An antibody against this site had to cover helices and loops where acidic and basic side chains sat among greasy ones, and any polar group it buried needed a partner to make up for lost water. The target was a putative XRE family transcriptional regulator from Paenibacillus.

Target sequence: MLEWMLRSVMAQRGIWSGAALARLLQEKADYRLSAASISALLSDRPKQMKVETLDALCTALECTPSDLWVHTPTPSKIKEA

Starting antibody Fv: VH: QVQLQESGAELVRPGASVKLSCKASGYTFTKYAMNWVKQRPGQGLEWIGNINPDLIIVNYNQKFKDKATLTVDKSSNTAYIQLSSPTSEDSAVYYCTRGDIYDYYWGQGTTLTVSA VL: DIQLTQSPALMSASPGEKVTMTCSASSSIKGIYWYQQKPRSSPKPWIYLTSNLQSGVPARFSGSGSGTSYSLTISSMEAEDAATYYCQQHESPPVTFGGGTKLELK

Folding the sequences together gives this model.
Amino acid sequence: MLEWMLRSVMAQRGIWSGAALARLLQEKADYRLSAASISALLSDRPKQMKVETLDALCTALECTPSDLWVHTPTPSKIKEA
Amino acid sequence: QVQLQESGAELVRPGASVKLSCKASGYTFTKYAMNWVKQRPGQGLEWIGNINPDLIIVNYNQKFKDKATLTVDKSSNTAYIQLSSPTSEDSAVYYCTRGDIYDYYWGQGTTLTVSA
Amino acid sequence: DIQLTQSPALMSASPGEKVTMTCSASSSIKGIYWYQQKPRSSPKPWIYLTSNLQSGVPARFSGSGSGTSYSLTISSMEAEDAATYYCQQHESPPVTFGGGTKLELK
Repeated sequence: MLEWMLRSVMAQRGIWSGAALARLLQEKADYRLSAASISALLSDRPKQMKVETLDALCTALECTPSDLWVHTPTPSKIKEA
Repeated sequence: QVQLQESGAELVRPGASVKLSCKASGYTFTKYAMNWVKQRPGQGLEWIGNINPDLIIVNYNQKFKDKATLTVDKSSNTAYIQLSSPTSEDSAVYYCTRGDIYDYYWGQGTTLTVSA
Repeated sequence: DIQLTQSPALMSASPGEKVTMTCSASSSIKGIYWYQQKPRSSPKPWIYLTSNLQSGVPARFSGSGSGTSYSLTISSMEAEDAATYYCQQHESPPVTFGGGTKLELK
């Protein structure tokens, strides 16, 4: 399972608002997202996303993709005993 | 290796402004917000606020908005908390702390004693 | 503000006993962090993202929960586990901590 950790990564940079995230994306990554797109990223786990959006978020927040998408392995269908 | 070195214990009189420091090393100082946490003797932990050194964004717990002022000196990788008009209720250990999704790194704490 | 309420405030356990303590949030959150603190020491990160043990934390510790209800469990109490445990959230400002659960060795 992948958990979406954007709000936690933002909190560690002292950022909790969409406006602050938009500013950081512009200043650090020269990247623009609509207010609706930012709100969606903050509200829900995205079901899909552009690679360039993920790259821009990592650049702006100075983190890695694995900091934003935290993986816990999906339980195997193979019975263990 | 991330290290947060706090200034030494302080004994002050009520009303005498005091400024505590936290020197960071082992990471890019501007990448993370520095948090300050208060712990009174025998009491729990209270978040005072944090400051992002790069964006100069300061967030305060409303309880401390009129008590604490958070600043940084980027050239020395040092964060500061200034306490205005200290009273006995401000006597506590003050921690600086910086986190990510896996770890929080804590300073050793600075004991502030406000006495008559 | 999201309030975290820890229960019980104080408990004791003999070596080998199972220990469970709780952290309740005033509104739904995505996860919490646990800290262990011993006297005259800074808090130590213990469990991150609800259920993940920090490096060096013994396997007898576990964390669970979701929404507004979270817990920390020690499967078999050991003397070194006597400490105060705090939960924390940073999802919504202000960052808040629970009031702590002091665990004593009986």

All structures and binding effects here were inferred by computation, not observed. H: and L: mark the antibody's heavy and light chains, and unprefixed residues are the target's. Numbering runs sequentially along each chain, without an antibody scheme. The baseline means the best design up to that point.

The first design put tyrosine in place of H:Asp54 and arginine in place of both L:Lys30 and L:His90. Predicted binding was greatly reduced. H:Asp54 had formed a salt bridge with Lys28, and L:His90 had hydrogen-bonded to Ser8 and Gln12, while L:Lys30 had no steady partner. The variant could not be placed reliably on the target, so no single change could be blamed.

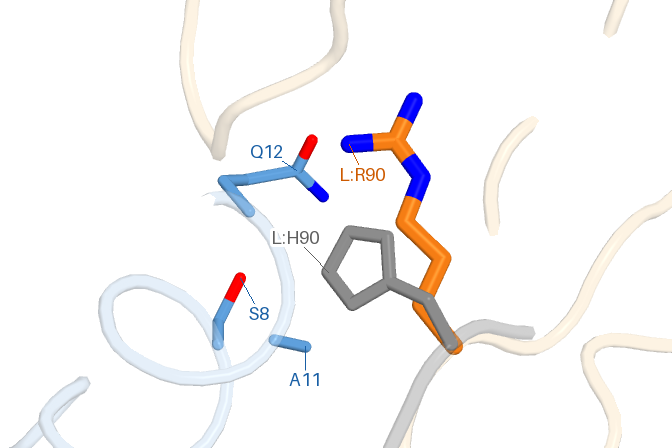
Arginine in place of L:His90, overlaid on the earlier pose near Ser8, Ala11 and Gln12, with the old side chain gray, the new one orange and target residues blue. The close-ups each come from a single predicted structure, whose polar contacts are dashed; the text follows the consensus of the predictions, so the two can differ.

Tyrosine in place of H:Lys31, on its own, was predicted to be severely damaging. The lysine had lain against Glu62 and hydrogen-bonded to its backbone, though it also brought a positive charge close to Arg13. Removing that repulsion might have helped, but no dependable binding geometry emerged to explain the result. The starting sequence remained the baseline.

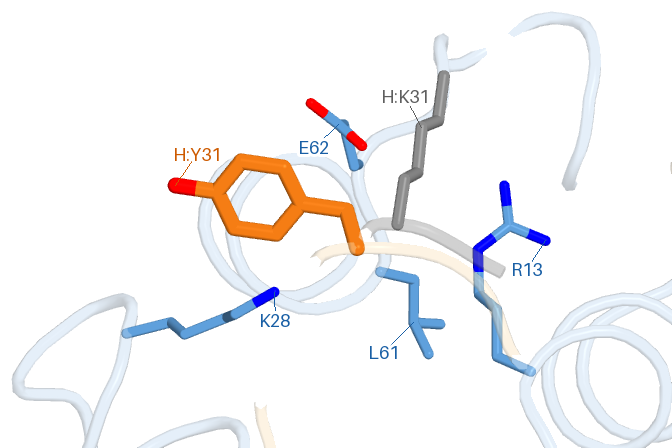
Tyrosine in place of H:Lys31, with Arg13, Lys28, Leu61 and Glu62.

The next design combined tyrosine in place of H:Asp54, arginine in place of H:Tyr102 and phenylalanine in place of L:Gly31. Predicted binding was improved, and it became the baseline. H:Tyr54 traded the salt bridge for packing against Leu24 and Lys28, plus a hydrogen bond to Glu27. H:Arg102 paired with Asp67, which the old tyrosine had only grazed, and L:Phe31 reached Glu3 and Met5 from a previously idle position. Each made chemical sense, but the credit was shared.

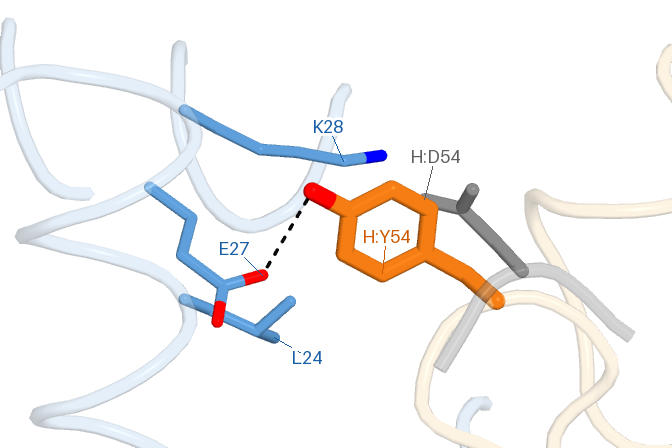
Tyrosine in place of H:Asp54, with Leu24, Glu27 and Lys28.

With lysine in place of H:Tyr32, proline in place of H:Ile101 and valine in place of H:Arg102, the antibody was expected to be a weaker binder. A ring resting on Arg13 gave way to a like charge beside it. The proline touched Gln12 but gave up the isoleucine's packing on Met5, Ser8 and Val9, and the valine could not pair with Asp67. Any of these could have contributed, and none was kept.

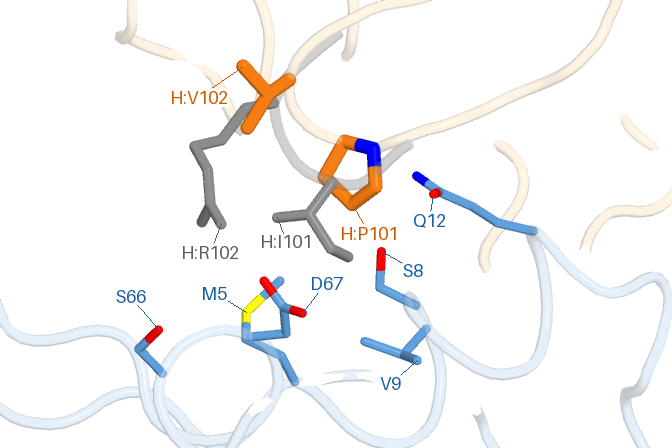
Proline in place of H:Ile101 and valine in place of H:Arg102, with Met5, Ser8, Val9, Gln12, Ser66 and Asp67.

Lysine in place of H:Asn50, in the second heavy-chain loop, was computed to be unfavorable. The asparagine had only brushed the target, whereas the lysine hydrogen-bonded to the Ala11 backbone and lay against Gly14 and Trp16. However, H:Asn59 lost its bond to the Gly14 backbone. The extra contacts perhaps failed to pay for that loss and for confining a charge without an acidic partner.

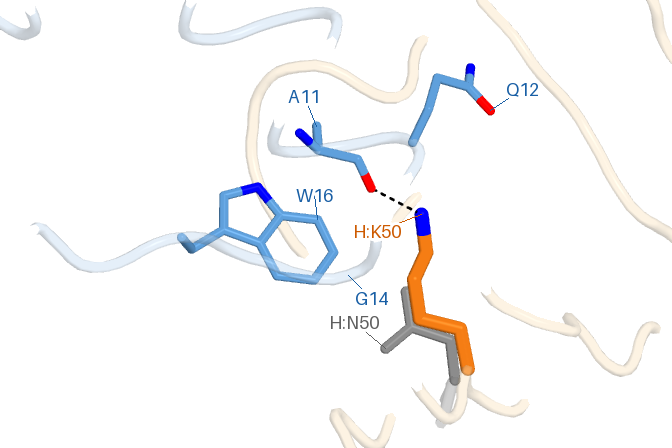
Lysine in place of H:Asn50, with Ala11, Gln12, Gly14 and Trp16.

Valine in place of H:Asn52, together with serine in place of H:Arg102, was predicted to diminish binding sharply. Valine touched Gly14 but had no polar side chain to maintain the bond to the Arg13 backbone, and serine lost the Asp67 salt bridge. Hydrogen bonds from H:Ala33, H:Tyr54 and H:Leu55 vanished too, suggesting a disturbance beyond the two changed positions.

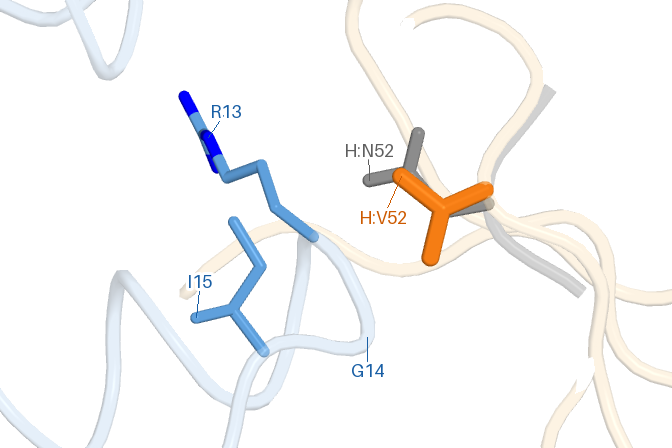
Valine in place of H:Asn52, with Arg13, Gly14 and Ile15.

Another design had leucine in place of H:Ala33, histidine in place of H:Arg102 and methionine in place of L:Phe31. It was expected to be a far weaker binder. H:Ala33 had sat against Arg13, close enough for a backbone-to-backbone hydrogen bond with Gln12, so leucine may have been too bulky. The partners of Asp67 and Met5 changed as well, and without a trustworthy modelled complex the cause stayed open.

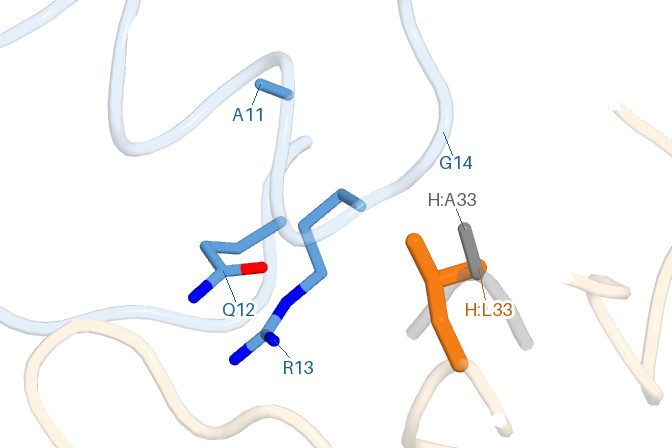
Leucine in place of H:Ala33, with Ala11, Gln12, Arg13 and Gly14.

Glutamine in place of H:Tyr32, threonine in place of H:Ala33 and alanine in place of L:Ser92 were together computed to be highly unfavorable. Glutamine hardly reached Arg13, where tyrosine had packed. Threonine bonded to the backbones of Gln12 and Arg13, but the direct backbone pairing was gone, as was the bond from H:Lys31 to Glu62. Position L:92 only skimmed Trp16 either way, making the heavy-chain changes the likelier cause.

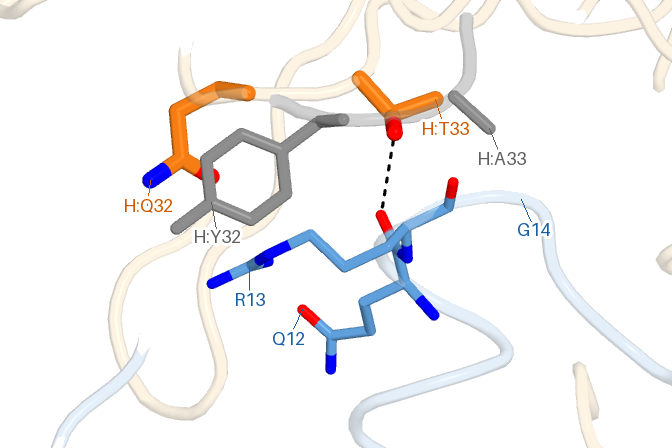
Threonine in place of H:Ala33 and glutamine in place of H:Tyr32, with Gln12, Arg13 and Gly14.

Arginine in place of L:His90, this time alone, was predicted to be advantageous and was carried forward. The contacts did not readily explain why. Arginine kept the backbone hydrogen bond to Trp16 but lost the histidine's contacts with Ala11 and Gln12, and the salt bridge from H:Arg102 to Asp67 also lapsed. New packing appeared elsewhere, with H:Tyr54 on Glu27, H:Leu55 on Ile15 and L:Lys30 on Glu3, so the antibody may have settled a little differently.

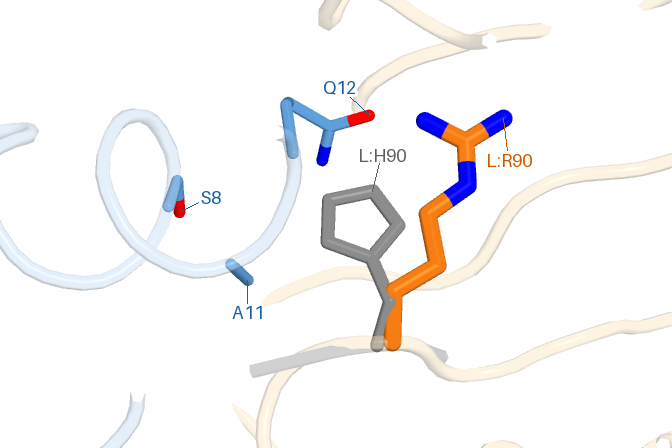
Arginine in place of L:His90, with Ser8, Ala11 and Gln12.

Predicted binding was strongly reduced by glutamate in place of H:Leu55 along with tyrosine in place of L:Glu91. The leucine had nestled against Ile15, Arg23 and Leu24. Glutamate abandoned that largely greasy patch and put a negative charge near Glu27, a plausible double penalty. The tyrosine packed against Arg7 and made a backbone hydrogen bond to it, replacing one to Trp16.

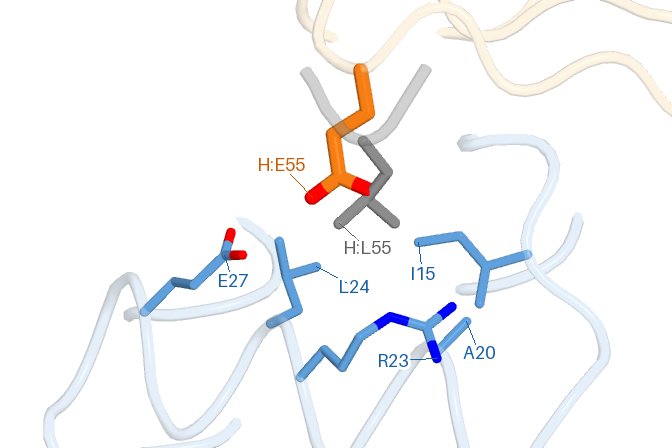
Glutamate in place of H:Leu55, with Ile15, Ala20, Arg23, Leu24 and Glu27.

Threonine in place of H:Tyr104, paired with arginine in place of L:Lys30, was predicted to boost binding and gave a new baseline. The tyrosine had by then been only grazing Gln12, and threonine made no lasting contact. Arginine retained the lysine's salt bridge with Glu3 and bond to the Trp4 backbone, despite approaching the like-charged Arg7. The gain may have been indirect, since H:Ile101 and H:Arg102 both regained Asp67 and the latter also bonded to the Ser66 backbone. All three changes from the first design were now present, so their joint failure had apparently depended on the surrounding sequence.

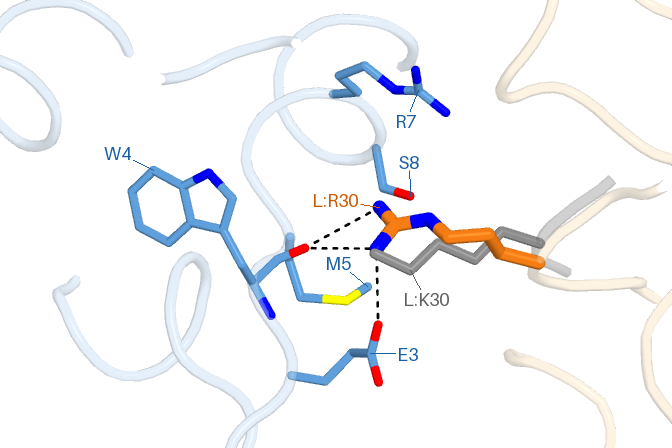
Arginine in place of L:Lys30, with Glu3, Trp4, Met5, Arg7 and Ser8.

Tyrosine in place of H:Lys31 returned, now with leucine in place of H:Tyr32. This design was expected to be a stronger binder and took over as the baseline. H:Tyr31 removed the positive charge beside Arg13, hydrogen-bonded to that residue through its own backbone, and both packed against and bonded to Glu62. H:Leu32 settled onto Gln12 and Arg13, which the old ring had come to touch only lightly, and L:Arg90 gained a backbone bond to Gln12. Because H:Tyr31 had fared badly alone, it probably needed the smaller neighbor, the intervening changes, or both.

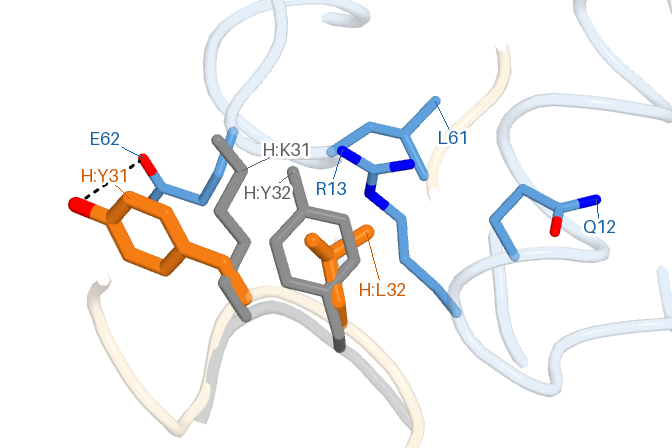
Tyrosine in place of H:Lys31 and leucine in place of H:Tyr32, with Gln12, Arg13, Leu61 and Glu62.

Serine in place of H:Leu55 and phenylalanine in place of L:Glu91 were jointly predicted to be very damaging. The small, polar serine left the patch around Ile15 and Leu24 uncovered. Phenylalanine still leaned on Arg7 but lost the glutamate's salt bridge there and its hydrogen bonds to Ser8 and Trp16. These two positions had again changed together, so their effects could not be separated.

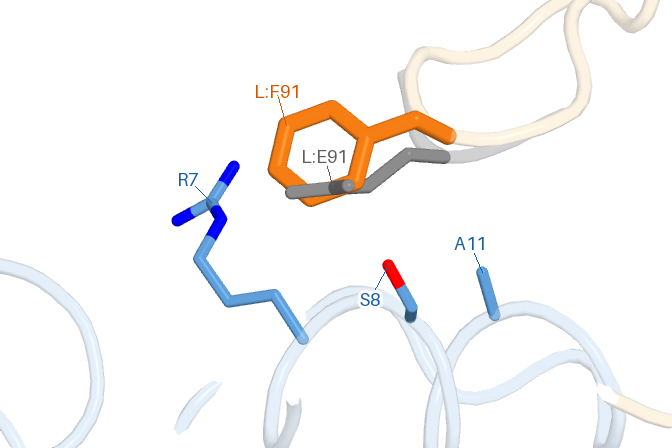
Phenylalanine in place of L:Glu91, with Arg7, Ser8 and Ala11.

With glutamine in place of H:Ile101 and tryptophan in place of L:Pro93, predicted binding was markedly reduced. Glutamine kept the packing on Val9 and Asp67 and added hydrogen bonds to Ser8, Gln12 and the Asp67 backbone, though such bonds may merely repay the cost of shedding water. Tryptophan lay against Trp16 as proline had, but H:Trp47 lost its contact there, hinting at crowding. H:Tyr31 also lost its bond to Glu62, and H:Leu32 slipped off Gln12.

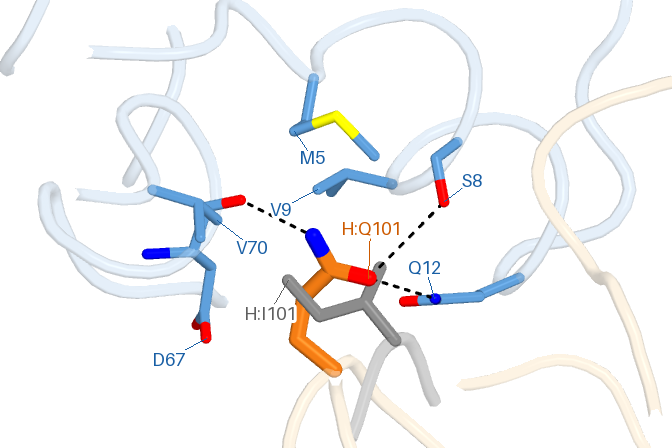
Glutamine in place of H:Ile101, with Met5, Ser8, Val9, Gln12, Asp67 and Val70.

Glycine in place of H:Leu32 was computed to be unfavorable. Packing on Gln12 and Arg13 faded to a faint touch, and L:Arg90 lost its backbone bond to Gln12. As a lone change, this suggested that the leucine was useful in itself, by filling space or by steadying the loop.

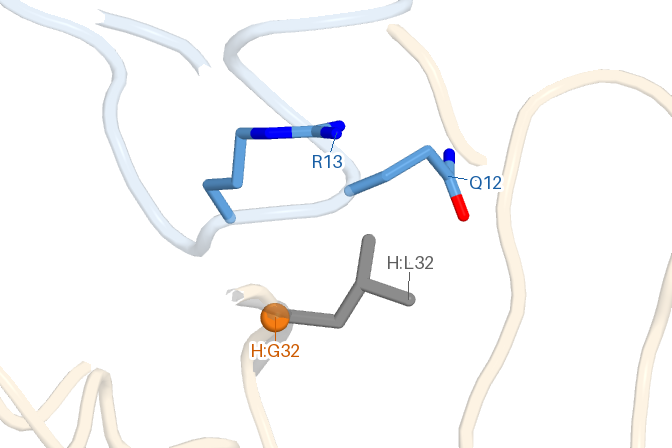
Glycine in place of H:Leu32, with Gln12 and Arg13.

The best design overall was therefore the one that introduced H:Tyr31 and H:Leu32 together. It also carried H:Tyr54, H:Arg102, H:Thr104, L:Arg30, L:Phe31 and L:Arg90. Its interface was modelled with confidence, and its predicted binding was much improved over the start.

Final antibody Fv: VH: QVQLQESGAELVRPGASVKLSCKASGYTFTYLAMNWVKQRPGQGLEWIGNINPYLIIVNYNQKFKDKATLTVDKSSNTAYIQLSSPTSEDSAVYYCTRGDIRDTYWGQGTTLTVSA VL: DIQLTQSPALMSASPGEKVTMTCSASSSIRFIYWYQQKPRSSPKPWIYLTSNLQSGVPARFSGSGSGTSYSLTISSMEAEDAATYYCQQRESPPVTFGGGTKLELK

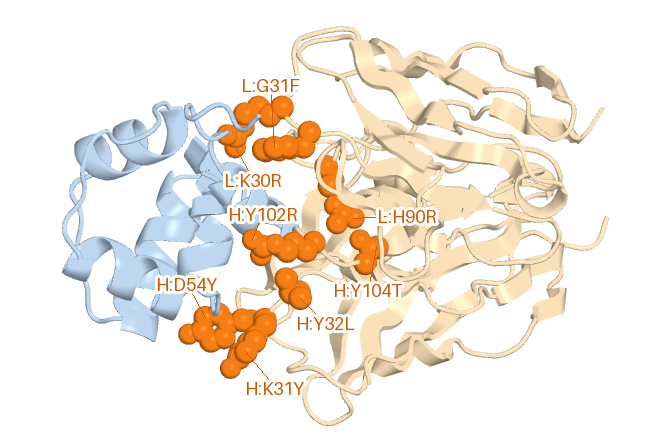
The whole final complex, with the target pale blue, the antibody pale orange and side chains that differ from the start as orange spheres.

At the center of the site, the predictions favored a close fit along Gln12, Arg13 and Gly14, with small H:Ala33 pairing backbones, H:Leu32 packing alongside, and H:Asn52 and H:Asn59 bonding to the target's main chain. Around this they favored nonpolar cover: H:Leu55 on Ile15 and Leu24, H:Ile101 on Val9, L:Phe31 on Met5, and H:Trp47, L:Pro93 and L:Val95 around Trp16. Tyrosines at H:54 and H:31 offered both packing and hydrogen bonds, to Glu27 and Glu62 respectively, although H:Tyr31 depended on its context. The favored charges included H:Arg102 facing Asp67 and L:Glu91 facing Arg7, while arginine at L:90 was preferred for less evident reasons.

The predictions went against lysine at H:50 and glycine at H:32, each tested alone. Less certainly, since other changes came along, they disfavored bulk at H:33 or L:93, a positive charge at H:32, polar residues at H:55 or H:101, aromatic rings at L:91, and the loss of H:Asn52 or H:Arg102.